User: The target is a bacterial HicB family antitoxin from a type II toxin-antitoxin system, and the binder is a nanobody.

Target sequence: MDYVAKVSREGSQWLVEFPDCPGCATYGNSKAEAQAMAKEALDLWLESELAHGAVPPRPAYDSAKGWRITVEITLAMAIQLRWLREDRNLTQGQLAKMAGVSQQQIAKLERPGGNPTVKTLDAVGKALGMRFTGMFQAA

Starting design: QVQLQESGGGLVQAGGSLRLSCAASGSTDSIYSMGWYRQAPGKQRELVAVIGRGSTYYADSVKGRFTISRDNAKNTVYLQMDSLRPEDTAVYYCNAKVLAPGLKAYWGQGTQVTVSS

A model of the two together, with the target as the first chain:
Amino acid sequence: MDYVAKVSREGSQWLVEFPDCPGCATYGNSKAEAQAMAKEALDLWLESELAHGAVPPRPAYDSAKGWRITVEITLAMAIQLRWLREDRNLTQGQLAKMAGVSQQQIAKLERPGGNPTVKTLDAVGKALGMRFTGMFQAA
Amino acid sequence: QVQLQESGGGLVQAGGSLRLSCAASGSTDSIYSMGWYRQAPGKQRELVAVIGRGSTYYADSVKGRFTISRDNAKNTVYLQMDSLRPEDTAVYYCNAKVLAPGLKAYWGQGTQVTVSS
């Protein structure tokens, strides 16, 4: 799951902004530092949205000149589950019943810092009418 | 540190207007963006509007009715709320985000807005 960053130069610094994530920005003193800071800023911005009960925005901005920044995998999974549940107008309790897990387990899956089992993800995915597929790929 | 103080909430009839204010104090030089969230009883907190460096954002539910603005001299952000509806009833929270490693967010205590029919 990727968001595209808009990059500009401000003096000797590289300013990085995420148009899809209002108020998400960082900078670096080199291109490499700015790329590392962009990853951290994006993950922390999305984590803050989830922690404060907001639904994170979907990626929509695309530019050939922008940087494609990948969200940390456990955070990306939490956000995608939140989107899928919200799109179906389900409460966490309703989804838990459908998936055969506790409501507390669903709440943990949708929060930052979750580390769900593959078995739990499969059960929740099936309850949402989705197929979870996990494959190792070369970096 | 940044401290945020909201004001301007209250009771208003549908179709009316309110203007919220959020004054920032403390280490305000590093603030990148300021914005408003709202939370109605039994609902999740919702992003309403953000003003950053040369840009603004509005949630679809408030576009054309709400306007965010900033007075840099006073370190104050405003939310002008026009054509208010009962569904706009919520606690409105001011938020500031600081440009720093680890992106810090600061929150106000909230101000109640109630729109009666």

How does the starting design sit on the target?

Model: The structures and binding effects described here are all predictions, not measurements. Numbering runs sequentially along each chain, with no antibody scheme.

The binder's L47, V50 and Y57 gather around P22 in a target loop. In CDR1, Y32 hydrogen bonds to target E17 and rests on G23 and A25, while R53 in CDR2 forms a salt bridge with target E10. In CDR3, L99 lies along the target strand from A25 to Y27, and K97 and L103 lean on W45 in a target helix. The framework adds hydrogen bonds from Y37 to target E49, Q44 to target R82 and E86, and W107 to target H52.

User: Say whether mutating the binder from V to W at position 50 raises predicted binding.

Model: It doesn't; it lowers it. V50 in CDR2 sits against target P22, and the mutant cannot be placed reliably on the target. The bulky indole probably overcrowds a spot shared with the binder's L47 and Y57. V50 stays.

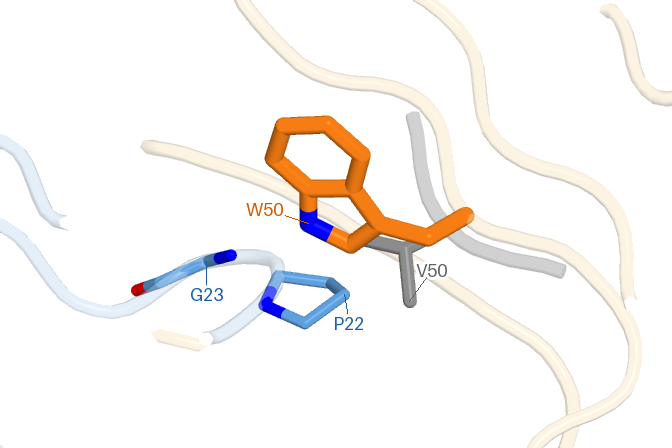
V to W at binder position 50 near target P22 and G23, with the old side chain gray, the new one orange and target residues blue. Throughout, dashed lines are the polar contacts of just the one model drawn; only those that persist from model to model count as bonds in the text.

User: Is L to V at position 103 favourable or unfavourable for binding?

Model: Unfavourable, as predicted. L103 in CDR3 touches target W45, and with valine no dependable binding arrangement emerges. Valine is also hydrophobic, but it is shorter and may not reach the ring. The starting design remains the best design so far.

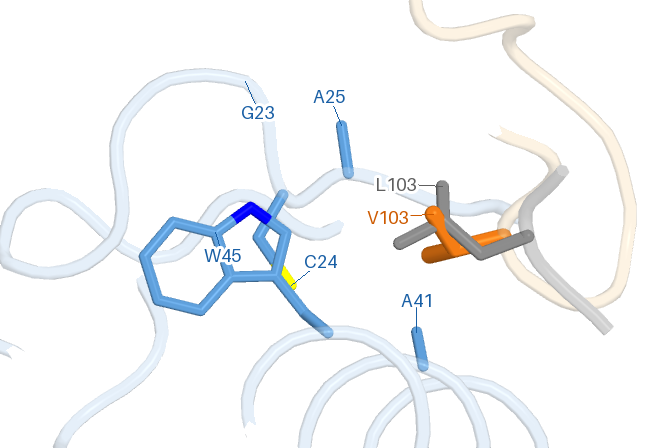
L to V at binder position 103, with target G23, C24, A25, A41 and W45.

User: Hypothetically, would A to T at position 105 make this binder worse or better at binding?

Model: Better, by the prediction. Both alanine and threonine only graze target S48 from this CDR3 position, so the contacts don't explain the gain. T105 is carried forward.

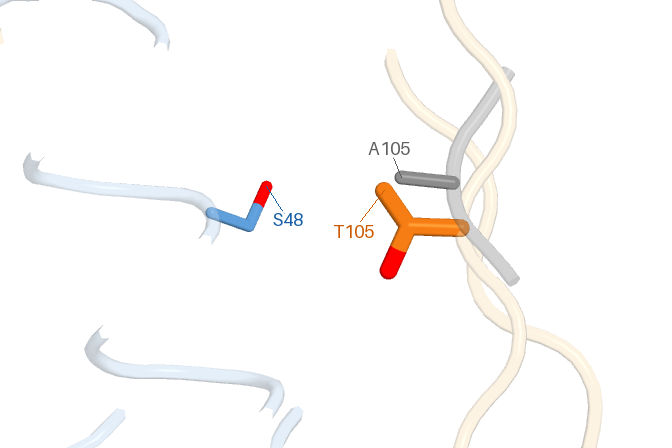
A to T at binder position 105, beside target S48.

User: Does S to K at position 55 disrupt association with the target?

Model: Yes, predicted association is severely disrupted. S55 in CDR2 has no lasting contact with the target, yet the lysine mutant has no clear position on it. The contacts offer no explanation, and S55 stays.

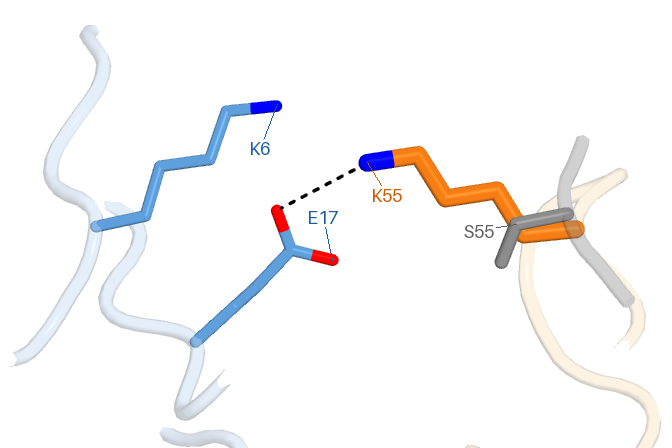
S to K at binder position 55, with target K6 and E17.

User: Would swapping the best design so far for the mutant with G to T at position 102 improve our hit?

Model: No, it is a large predicted setback. G102 in CDR3 brushes target M37 and E40, and the modelled complex becomes uncertain with threonine. The loop may need glycine's small size or backbone freedom here, so G102 is kept.

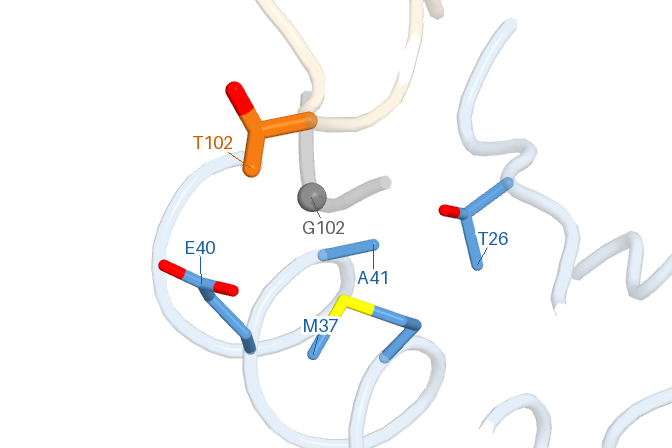
G to T at binder position 102, overlaid on the earlier design's pose, with target T26, M37, E40 and A41.

User: With T105 in place, would L to V at position 103 strengthen the binder's grip?

Model: No, it greatly weakens the predicted grip. In this background L103 contacts both A41 and W45 on the target helix, and the valine mutant again lacks a trustworthy placement. Lost reach is still the likely reason. Leucine stays.

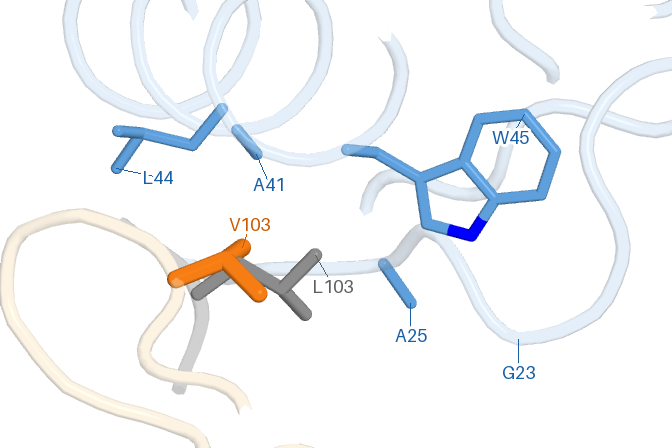
L to V at binder position 103, with target G23, A25, A41, L44 and W45.

User: Say whether L to Q at position 103 raises binding.

Model: It doesn't; predicted binding falls sharply. Leucine's fit against target A41 and W45 gives way to an unresolved interface. Glutamine has the length, but its polar amide is probably ill suited to this hydrophobic patch. The mutation is dropped.

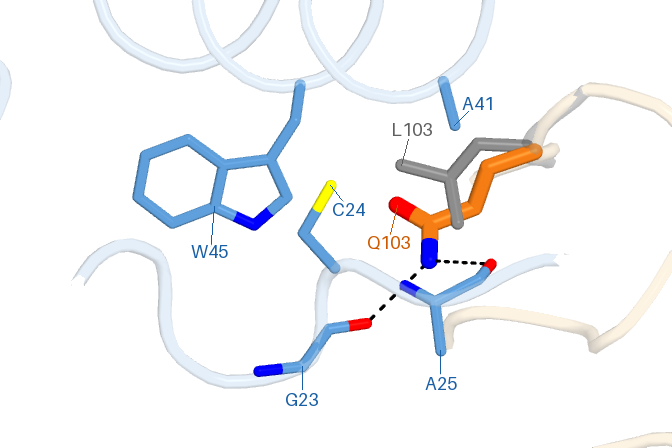
L to Q at binder position 103, with target G23, C24, A25, A41 and W45.

User: State whether P to G at position 101, together with L to Y at position 103, is favourable or unfavourable.

Model: Strongly unfavourable for predicted binding. P101 in CDR3 rests on target M37, and L103 on target A41 and W45, whereas the mutant's contacts cannot be assigned with confidence. Glycine may loosen the loop and tyrosine may be too large, but their effects can't be separated. Neither is kept.

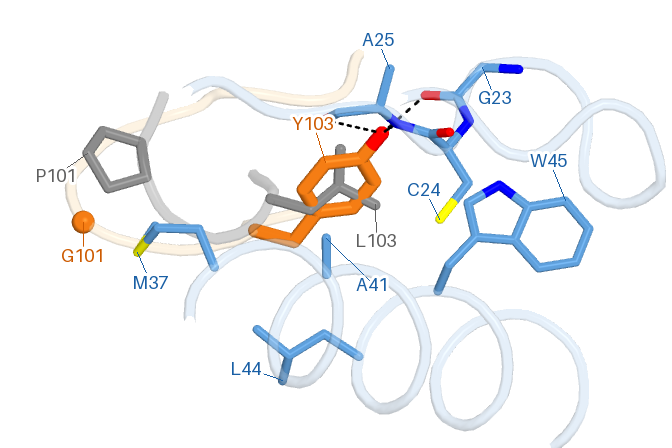
P to G at binder position 101 and L to Y at position 103, with target residues including M37, A41, L44 and W45.

User: Would Y to N at position 57, plus T to S at position 105, make binding worse or better?

Model: Much worse in the prediction, with no well-defined complex. Y57 covers target P22, while T105 only skims target S48. Aromatic rings stack well on proline, so losing tyrosine is a plausible cause, though this pair doesn't isolate it. Y57 and T105 remain.

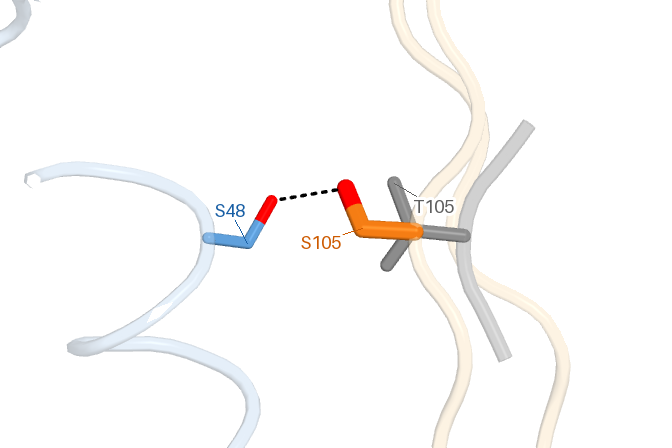
T to S at binder position 105, beside target S48.

User: Does K to S at position 97 disrupt association with the target?

Model: No, association is predicted to be promoted. K97 in CDR3 lies against target G23 and W45. Serine gives up W45 but keeps touching G23 and hydrogen bonds to its backbone. A short hydroxyl side chain may suit this loop better than a long, charged one.

Elsewhere, binder L103 gains contact with target L44, while binder Q44 leaves target V55 and binder R45 loses a hydrogen bond to the backbone of target H52. S97 joins T105 in the best design so far.

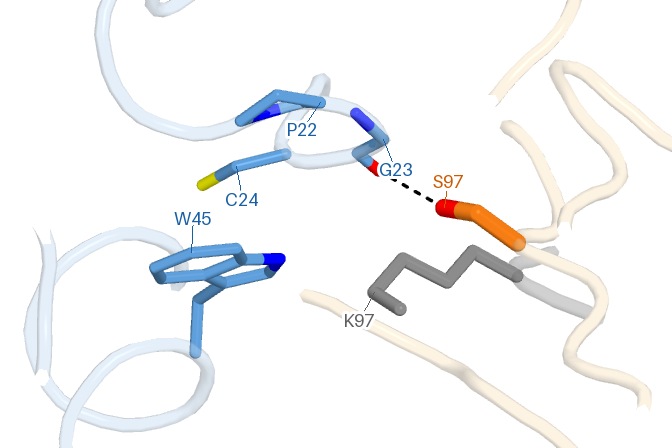
K to S at binder position 97, with target P22, G23, C24 and W45.

User: Would switching to the mutant with S to P at position 33 and R to A at position 53 improve our hit?

Model: No, a major setback is predicted, and where the mutant sits is unclear. S33 in CDR1 has only a glancing contact with target G23, while R53 pairs with target E10. Alanine cannot form that salt bridge, and proline could distort the backbone, so either may be responsible. Both are discarded.

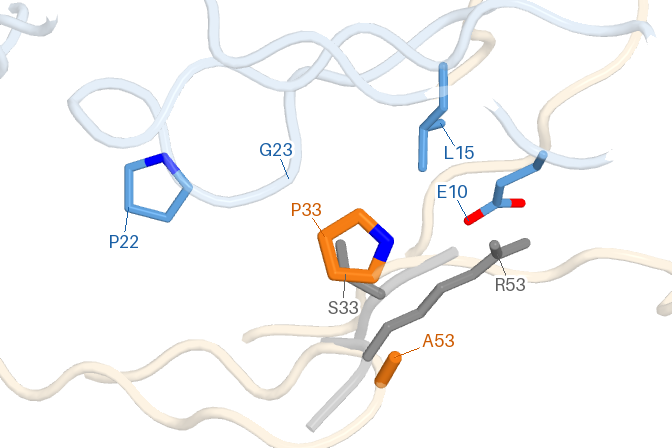
S to P at binder position 33 and R to A at position 53, overlaid on the earlier design's pose, with target E10, L15, P22 and G23.

User: Would S to D at position 33, with Y to I at position 57, strengthen the grip?

Model: No, the computed grip is far weaker, and no convincing bound structure appears. Aspartate puts a charge where serine brushes target G23, and isoleucine removes the aromatic ring from target P22. Either could hurt, and neither is tested alone. S33 and Y57 stay.

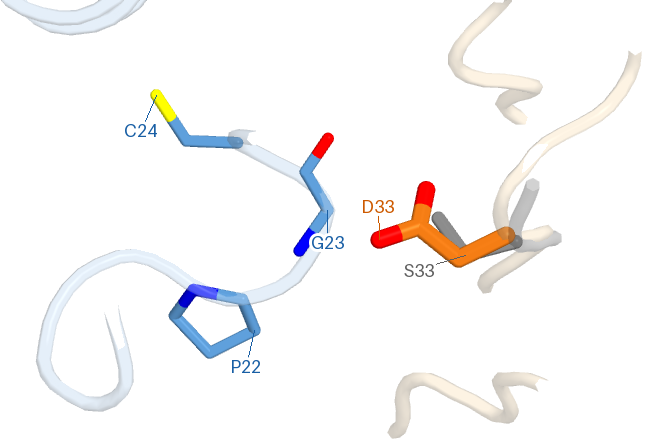
S to D at binder position 33, overlaid on the earlier design's pose, with target P22, G23 and C24.

User: Say whether G to S at position 102, combined with L to V at position 103, raises binding.

Model: It doesn't; it lowers predicted binding a great deal. In the best design so far, the G102 backbone hydrogen bonds to target T26, and L103 nestles among target A41, L44 and W45. Serine loses that bond and merely grazes target M37, while valine reaches only A41. Binder P101 also comes off target M37. The loop seems to lose its seating, and neither mutation is kept.

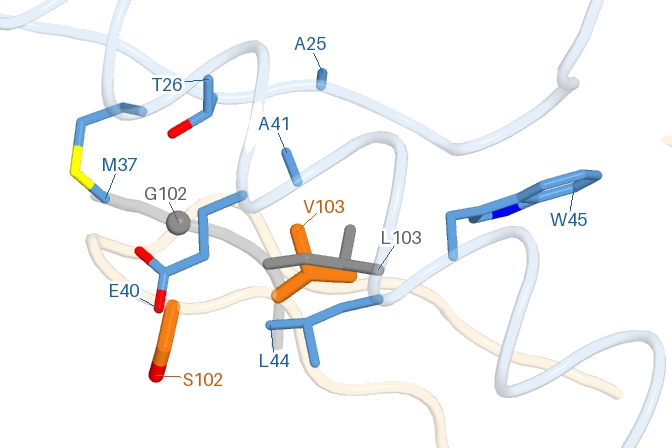
G to S at binder position 102 and L to V at position 103, with target residues including T26, M37, A41, L44 and W45.

User: Is P to R at position 101, together with T to L at position 105, favourable or unfavourable?

Model: Favourable for predicted binding. Arginine keeps proline's contacts with target Y27 and M37 and adds a salt bridge to E33 on the target helix. T105 has no persistent contact at this stage, whereas leucine reaches target W45.

Backbone-to-backbone hydrogen bonds also form from binder R45 to target G53 and from binder A100 to target Y27, and binder L103 picks up target C24. Charge pairing and extra hydrophobic cover could both help, so neither mutation gets sole credit. Both are carried forward.

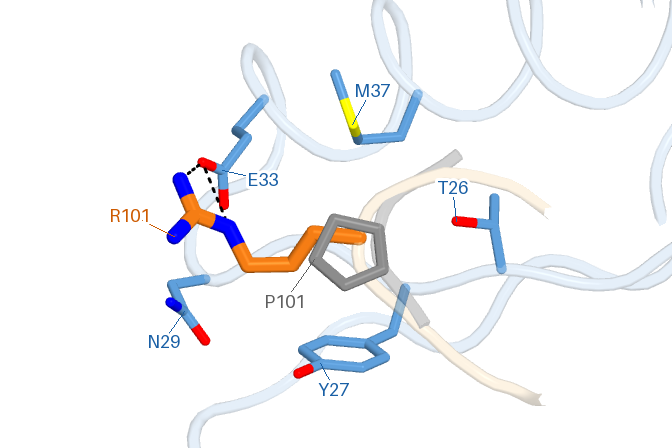
P to R at binder position 101, with target T26, Y27, N29, E33 and M37.

User: Hypothetically, would L to Y at position 99 make binding worse or better?

Model: Far worse, as modelled. L99 spans target L15, A25, T26 and Y27, but tyrosine retains only L15. Binder A100 loses its backbone bond to target Y27, and binder R101 loses target M37. The larger ring probably pushes CDR3 off the strand. L99 stays.

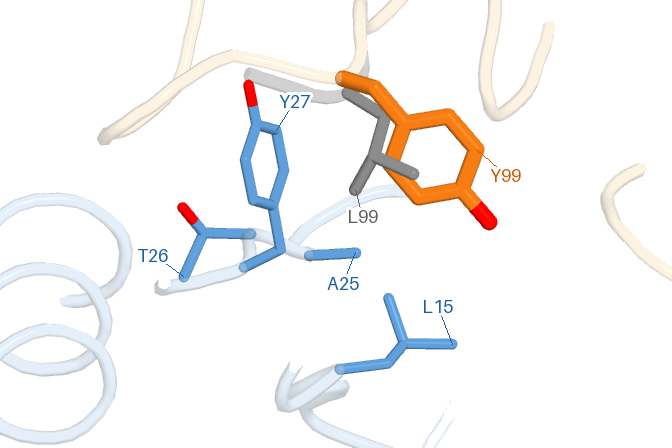
L to Y at binder position 99, with target L15, A25, T26 and Y27.

User: Which design is best overall?

Model: It is the one with K to S at position 97, P to R at position 101 and A to L at position 105, the last by way of threonine. Its predicted binding is far better than the starting design's, and its interface is modelled with confidence.

Final design: QVQLQESGGGLVQAGGSLRLSCAASGSTDSIYSMGWYRQAPGKQRELVAVIGRGSTYYADSVKGRFTISRDNAKNTVYLQMDSLRPEDTAVYYCNASVLARGLKLYWGQGTQVTVSS

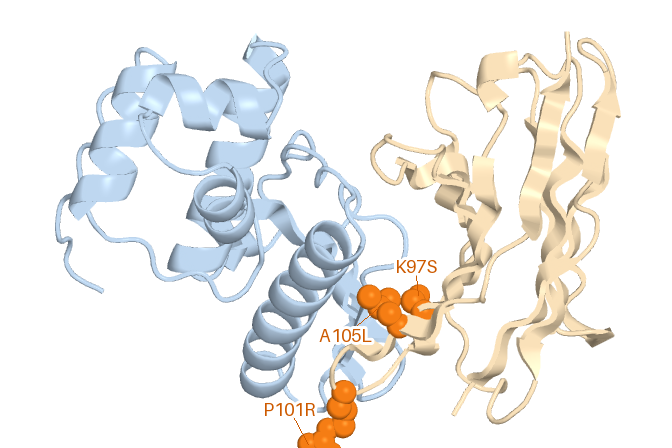
The whole final complex, with the target pale blue, the binder pale orange and the side chains that differ from the start as orange spheres.

User: What does this target want from a binder?

Model: The predictions favour a CDR3 fitted closely to the target's A25 to Y27 strand and the neighbouring helix. That means leucine at binder position 99 on the strand, backbone hydrogen bonds from A100 and G102, and leucine at 103 among target C24, A41, L44 and W45. A small hydrogen-bonding serine at 97 suits target G23. Arginine at 101 and leucine at 105 are favoured as a pair, reaching target E33 and W45 respectively.

Around that core, the favoured design keeps L47, a compact V50 and an aromatic Y57 around target P22, with Y32 bonded to target E17 and a positive R53 at target E10. Its framework Y37, Q44, R45 and W107 also make contact, though no mutation tests them.

The predictions argue against bulky rings at binder positions 50 and 99, a shorter or polar side chain at 103, replacing glycine at 102, and lysine at 55. Mutations at 33, 53 and 57 fare badly too, but they appear only in pairs, so their individual costs are uncertain.